Student: How does a small helical protein grip a surface where exposed greasy side chains lie among charged and polar ones? The target here is a STAS domain-containing protein from Oceanispirochaeta, and the binder is an 86-residue minibinder.

Target sequence: MPPKKQEVLELSGNLDIRQAEDLHETLKKLSSGKTNIVLDFSKAEDIDFAIVQLLFSFKKSLADQKRKLIFKDVNEKVESKIILCDFKSLLQEN

Starting binder: QPNPFFDSRLYRRLAARSRRGGAYLAALMEFAAGAKGFDPREAAREAIRELRRLLRRLRRKRSPQAREIMRQIRRQVRYLEEVLRQ

Computed backbone of the complex, before any changes:
């Protein structure tokens, strides 16, 4: 049986409400799979509270399936906003 | 499993008031509805309580970043309150 691969979703630019519908559709497709998911923030510049909430809901859905959501290369601005929103647990492994 | 938030009457009211706000709320509630026993009106009430709790804590920070987040949260609370009035 080949090694199980993690699926990677690259996020870029300013993550805000204008991208919410497209992001939701992508996350919904990933939720129906079976792998852990890596969110690659290397090209992300900023994040709105709306997107933080969407990602938290996605993490909860994966946790119910015993799947992990992994944050990679989060810059300080994005990290600060997530922590200020009281979503520090979003960044933690579990 | 059907998502009750997409009942056309409620969704259409949200979309008519703000396409961006309605789309955001629809996306959030669709992920929440993946959990069993989803009630969109009760979810909105709980969201408002959590958002108001966060607003009180952020008010004490007094930073530009906190003020930006507070503006986004107040807009979201306003949309949710409007939903509950209908």

Tutor: It has to cover the greasy parts without stranding charges away from water. All structures and outcomes here come from a computational model, so they are plausible but unconfirmed by measurement.

The binder's second helix lies against target I17, H24 and Q53, while its third and fourth meet target F49, L84 and C85. Each mutant is compared with the template, the best design up to that point.

Student: What does I to V at position 73 do?

Tutor: It outperforms the starting design in silico and becomes the template. This fourth-helix residue rests against target F49 before and after. Valine is one carbon smaller and may fit more easily beside the ring, though the contacts show no difference.

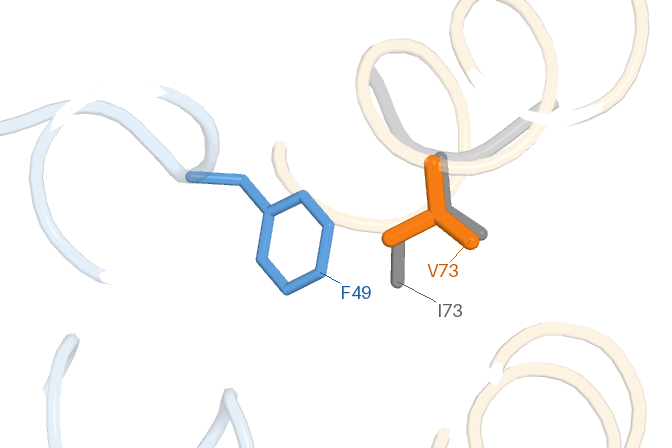
I to V at binder position 73 beside target F49, with the old side chain gray, the new one orange and the target blue. Dashes in these pictures mark polar contacts in a single prediction; the description keeps to bonds found in a majority of the models.

Student: What about Y to W at position 24, F to Y at 31, E to Y at 68 and Q to T at 76?

Tutor: That mutant is predicted to impair binding severely, and the model cannot place it reliably. In the template, binder F31 nestles among target residues including L27, L54 and F58, where an added hydroxyl might lack a partner. Binder E68 forms a salt bridge with target K81, and binder Y24 and Q76 hydrogen-bond to target Q53. With all of these altered, no single mutation can be blamed.

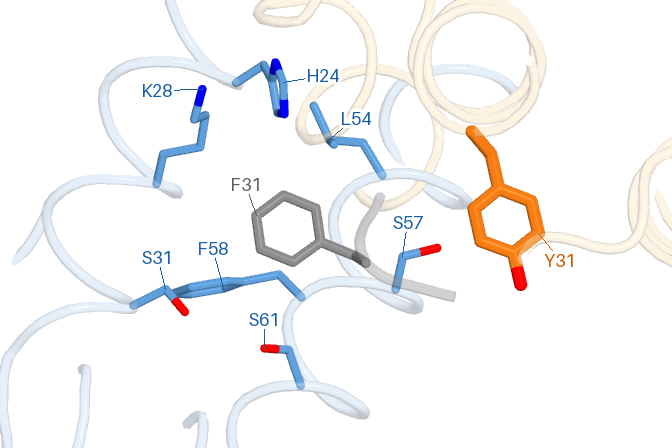
F to Y at position 31, laid onto the template's pose, near target H24, K28, L54, S57 and F58.

Student: And P to L at position 2, Y to P at 24, L to R at 28 and V to I at 77?

Tutor: It also underperforms badly in silico, with no trustworthy bound arrangement. Proline removes the ring covering target I17 and A50 and tends to disrupt helices, while arginine puts a charge where leucine meets target Q53. These are likelier causes than the changes at 2 and 77, which start without steady target contact.

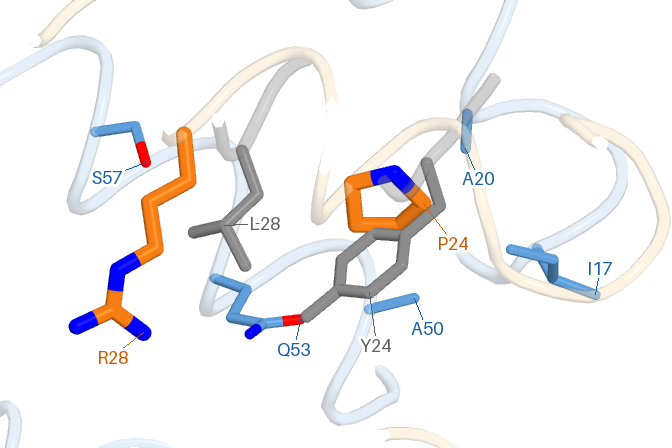
Y to P at position 24 and L to R at 28, with target I17, A50, Q53 and S57.

Student: How does L to Y at position 28 fare?

Tutor: Predicted binding is impaired, so leucine stays. Tyrosine still leans on target Q53, and binder Q65 even gains contact with target K81. The contacts don't explain the loss, but a broad, rigid ring may suit this spot poorly.

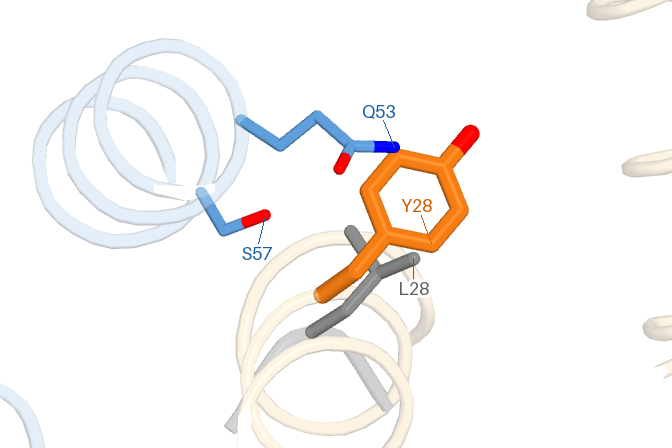
L to Y at position 28, beside target Q53 and S57.

Student: What about A to K at position 26?

Tutor: It underperforms in silico and is dropped. Neither side chain at this second-helix position consistently touches the target, so the interface offers no clear reason.

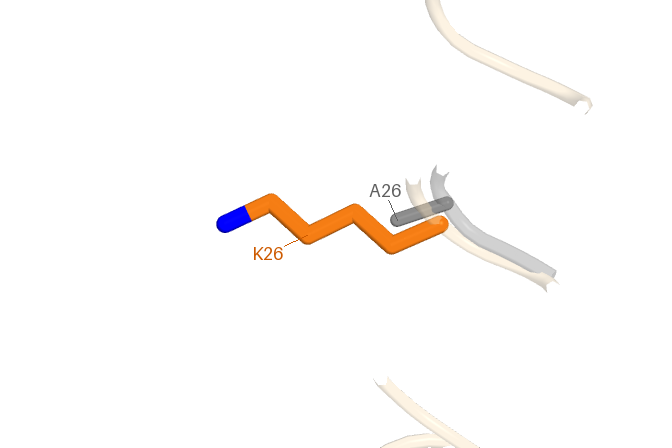
A to K at position 26, with no target residue close enough to draw.

Student: Suppose A to K at position 26 comes with L to I at 10, L to D at 51 and R to G at 62?

Tutor: Together they are predicted to improve binding, and all four enter the template. Binder K26 now reaches target H24, and binder Q65 meets target K81. On the third helix, L51 rested on target F49, whereas D51 only grazes F49 and Q53. Positions 10 and 62 remain off the interface. Credit cannot be assigned, but a mutation that loses alone can evidently belong to a winning set.

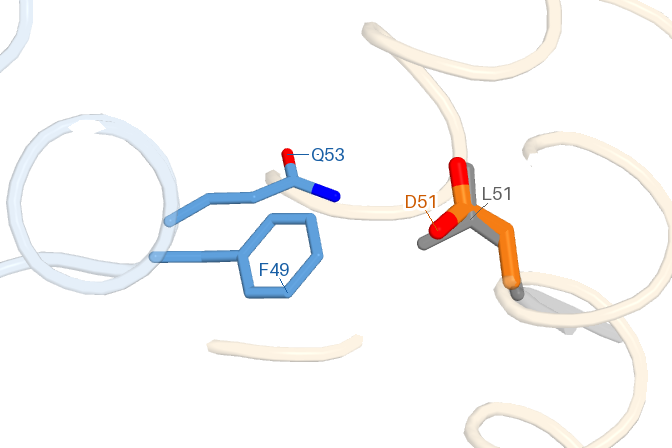
L to D at position 51, near target F49 and Q53.

Student: What of E to D at position 82 with Q to E at 86?

Tutor: The prediction is essentially unchanged, and the template stands. Both lie at the binder's C-terminal end without steady target contact. Binder Q76 stops resting on target F49, at no apparent cost.

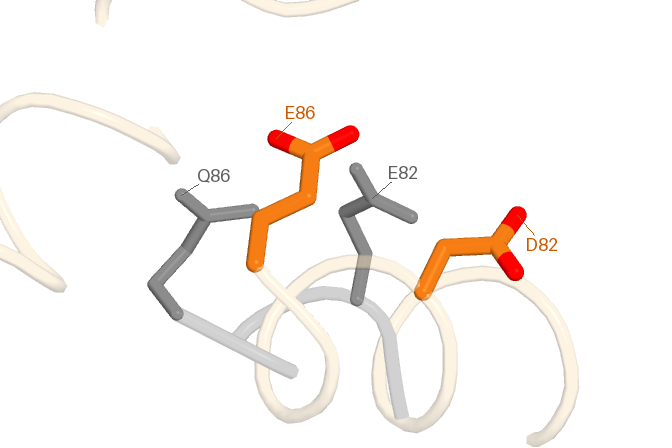
E to D at position 82 and Q to E at 86, with no target residue near enough to show.

Student: And L to M at position 28 with R to E at 41?

Tutor: This pair outperforms the template in silico and is carried forward. Methionine keeps leucine's contact with target Q53, and its flexible, unbranched chain may settle there more comfortably. Position 41 stays clear of the target, but its charge reversal could matter too. The gain comes despite lost contacts between binder A27 and target L54, and between binder Q76 and target F49.

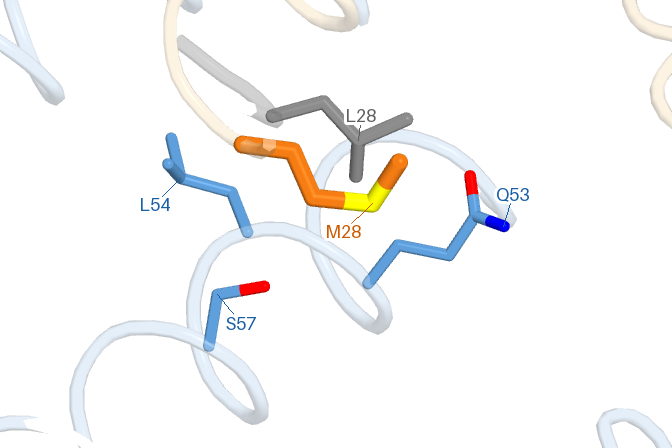
L to M at position 28, with target Q53, L54 and S57.

Student: What happens with V to A at position 73?

Tutor: It performs about the same in silico, so valine stays. Alanine still touches target F49, although binder R20, R57 and I69 lose some packing elsewhere. A small nonpolar side chain seems sufficient here.

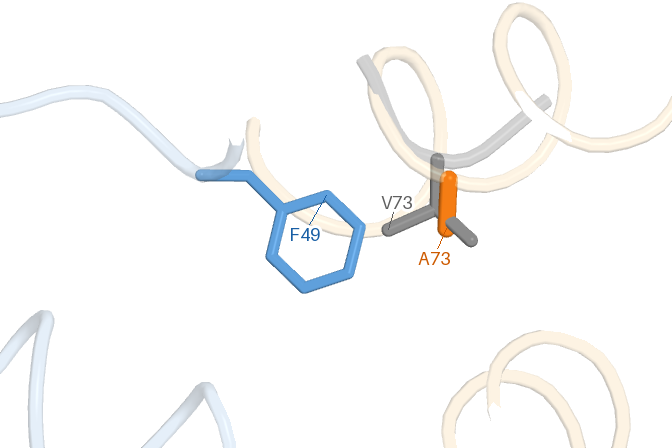
V to A at position 73, next to target F49.

Student: What about Y to W at position 24 by itself?

Tutor: That is predicted to improve binding, and W24 joins the template. Like tyrosine, tryptophan covers target I17 and A50. The hydrogen bond to target Q53 disappears, as does packing of binder R57 on target D86 and binder I69 on target K81. Presumably a larger ring over this nonpolar patch outweighs those losses. The earlier collapse involving W24 therefore probably depended on the accompanying mutations.

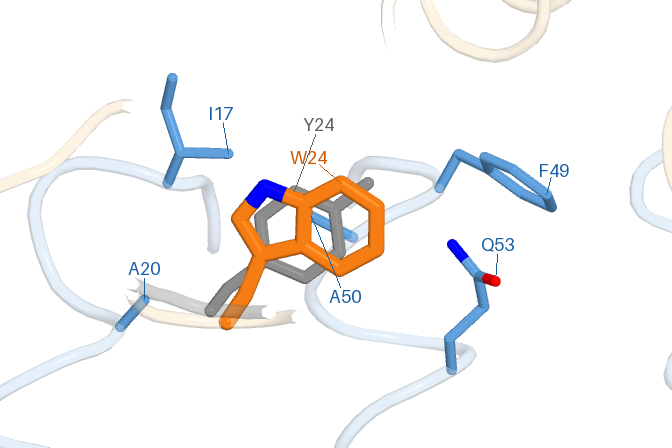
Y to W at position 24, among target I17, A20, F49, A50 and Q53.

Student: And R to P at position 9?

Tutor: The mutant underperforms in silico and is set aside. Position 9 has no steady target contact, yet binder Q76 loses its hydrogen bond to target Q53. Proline may distort the first helix and shift the helices that form the interface.

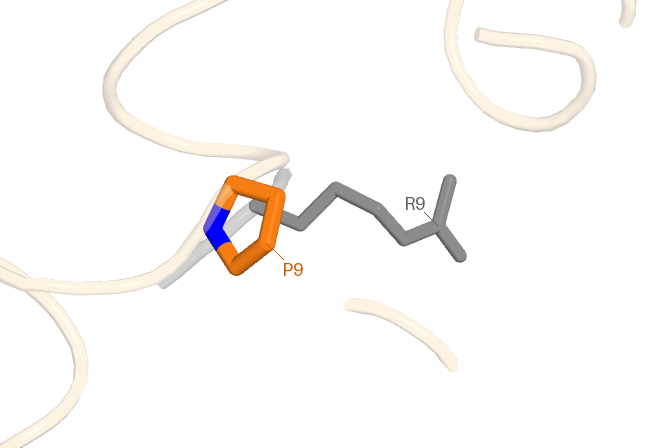
R to P at position 9, with no target residue within drawing range.

Student: What about R to I at position 20, F to K at 31, R to N at 57 and I to R at 69?

Tutor: Predicted binding is greatly impaired, and no reliable complex emerges. Charges replace binder F31, which sits against target L27, L54 and F58, and binder I69, which covers target L84 and C85. Burying either charge would probably be costly. Asparagine also cannot keep binder R57's salt bridge to target D86, while binder R20 only brushed target I17. Their separate effects are unknown.

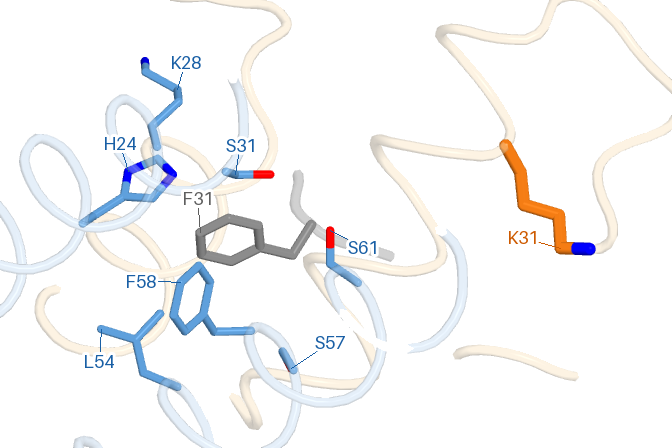
F to K at position 31, superimposed on the template's pose, with target H24, K28, L54, S57 and F58.

Student: How about E to R at position 42 and V to I at 77?

Tutor: In silico the pair outperforms the template and replaces it. Neither position steadily contacts the target, before or after. Altered surface charge or better packing within the binder might contribute, but the contacts give no answer.

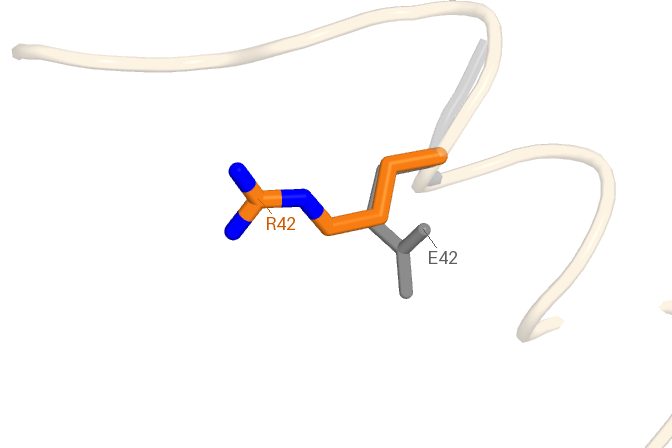
E to R at position 42, with no target residue close enough to appear.

Student: And K to G at position 36 with G to P at 37?

Tutor: These are predicted to impair binding and are not kept. Both lie off the interface, in the loop after the second helix. New contacts do appear, including hydrogen bonds from binder W24 to the backbone of target A50 and from binder E30 to target H24. Perhaps the loop needs a backbone shape that glycine at 37 allows and proline forbids.

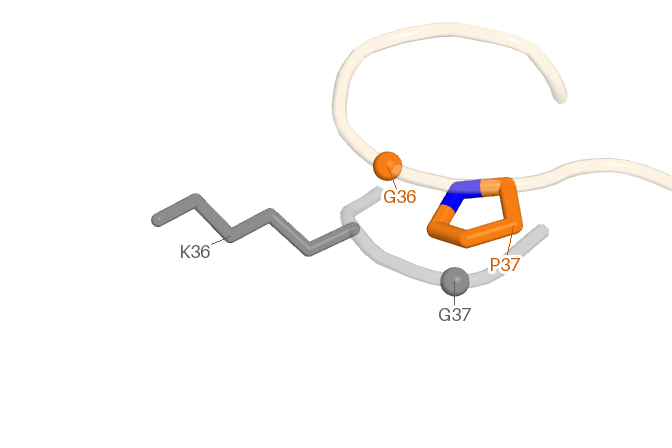
K to G at position 36 and G to P at 37, with no target residue in range.

Student: What about A to K at position 32, D to S at 51, L to I at 54 and L to V at 58?

Tutor: This mutant underperforms by a wide margin in silico. Binder I54 keeps target F49 but trades C85 for F87, and V58 only skims target L84, where leucine sat firmly. Binder K32 and S51 make just glancing contacts, and binder Q76 loses its hydrogen bond to target Q53. Leucine's shape and reach may matter on the third helix, though neither replacement is tested alone.

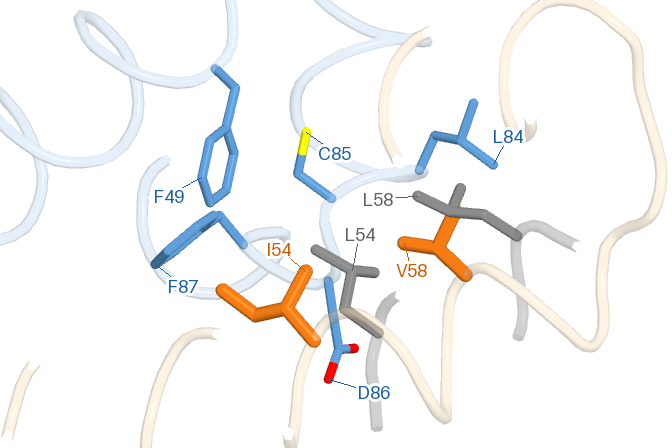
L to I at position 54 and L to V at 58, facing target F49, L84, C85, D86 and F87.

Student: What does P to A at position 4 do?

Tutor: It is predicted to impair binding, so proline remains. Neither residue has steady target contact. Proline may stiffen the binder's N-terminal loop, but that is a guess.

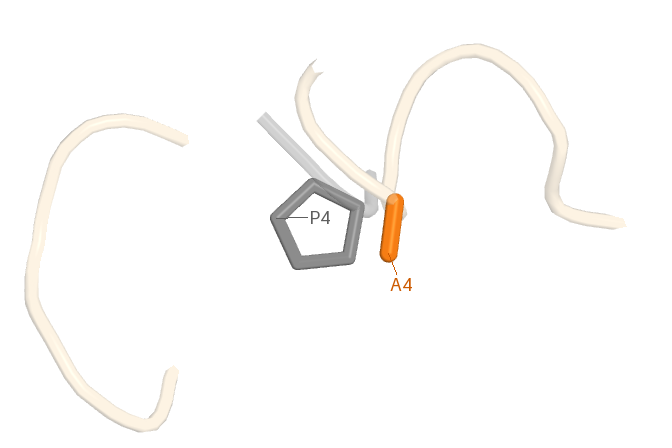
P to A at position 4, with no target residue near enough to draw.

Student: And M to R at position 28, R to A at 42, D to H at 51 and Q to E at 86?

Tutor: The set underperforms in silico, leaving the template as it is. Binder M28 by now lies against target Q53, L54 and S57, whereas arginine only grazes Q53 and S57. Binder W24 also shifts from target I17 toward Q53. Binder H51 gains packing on target F49 and a hydrogen bond to Q53, and positions 42 and 86 stay off the interface. The lost nonpolar packing may outweigh the gains.

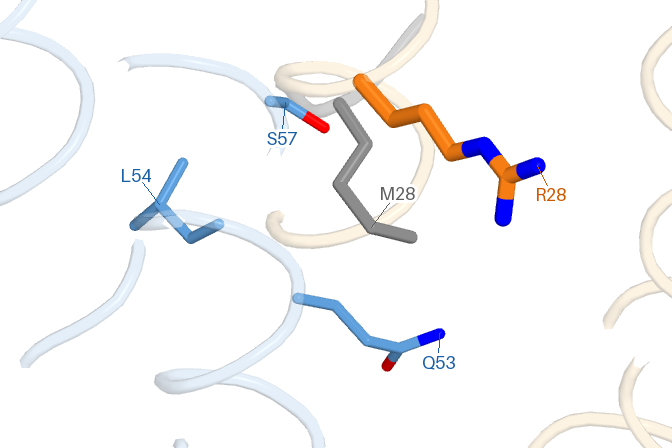
M to R at position 28, beside target Q53, L54 and S57.

Student: Which design is best overall?

Tutor: The current template, which far outperforms the start in silico and has a confidently predicted interface. It carries I10, W24, K26, M28, E41, R42, D51, G62, V73 and I77.

Final binder: QPNPFFDSRIYRRLAARSRRGGAWLKAMMEFAAGAKGFDPERAAREAIREDRRLLRRLRRKGSPQAREIMRQVRRQIRYLEEVLRQ

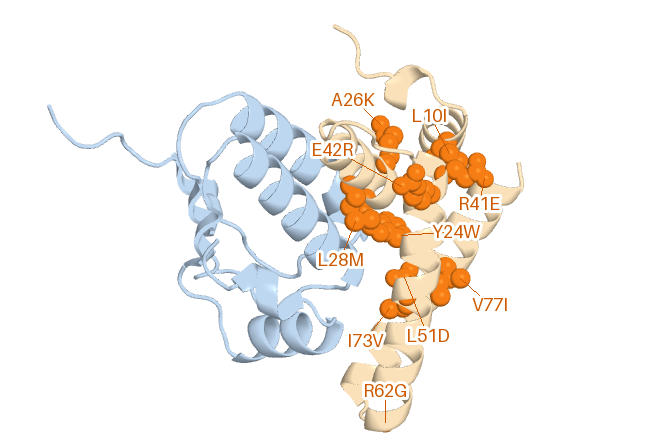
The final complex, with the target pale blue, the binder pale orange and side chains that differ from the start as orange spheres.

Student: So what does this target want from a binder?

Tutor: The predictions favor tryptophan at binder position 24, over target I17 and A50, and a small nonpolar residue at 73, against target F49. Both are supported by single mutations. The best design also has flexible methionine at 28, phenylalanine at 31 against target L27, L54 and F58, and L54, L58 and I69 covering the patch of target F49, L84 and C85. Support for these comes mostly from combined mutations.

Around that core, binder R57 and E68 pair with target D86 and K81, and binder Q72 and Q76 hydrogen-bond to the target's F49 backbone and Q53 side chain. The predictions argue against tyrosine at 28 and proline within helices. Less certainly, they disfavor charges at 28, 31 or 69, replacing the leucines at 54 and 58, and disturbing P4 or the loop at 36 and 37.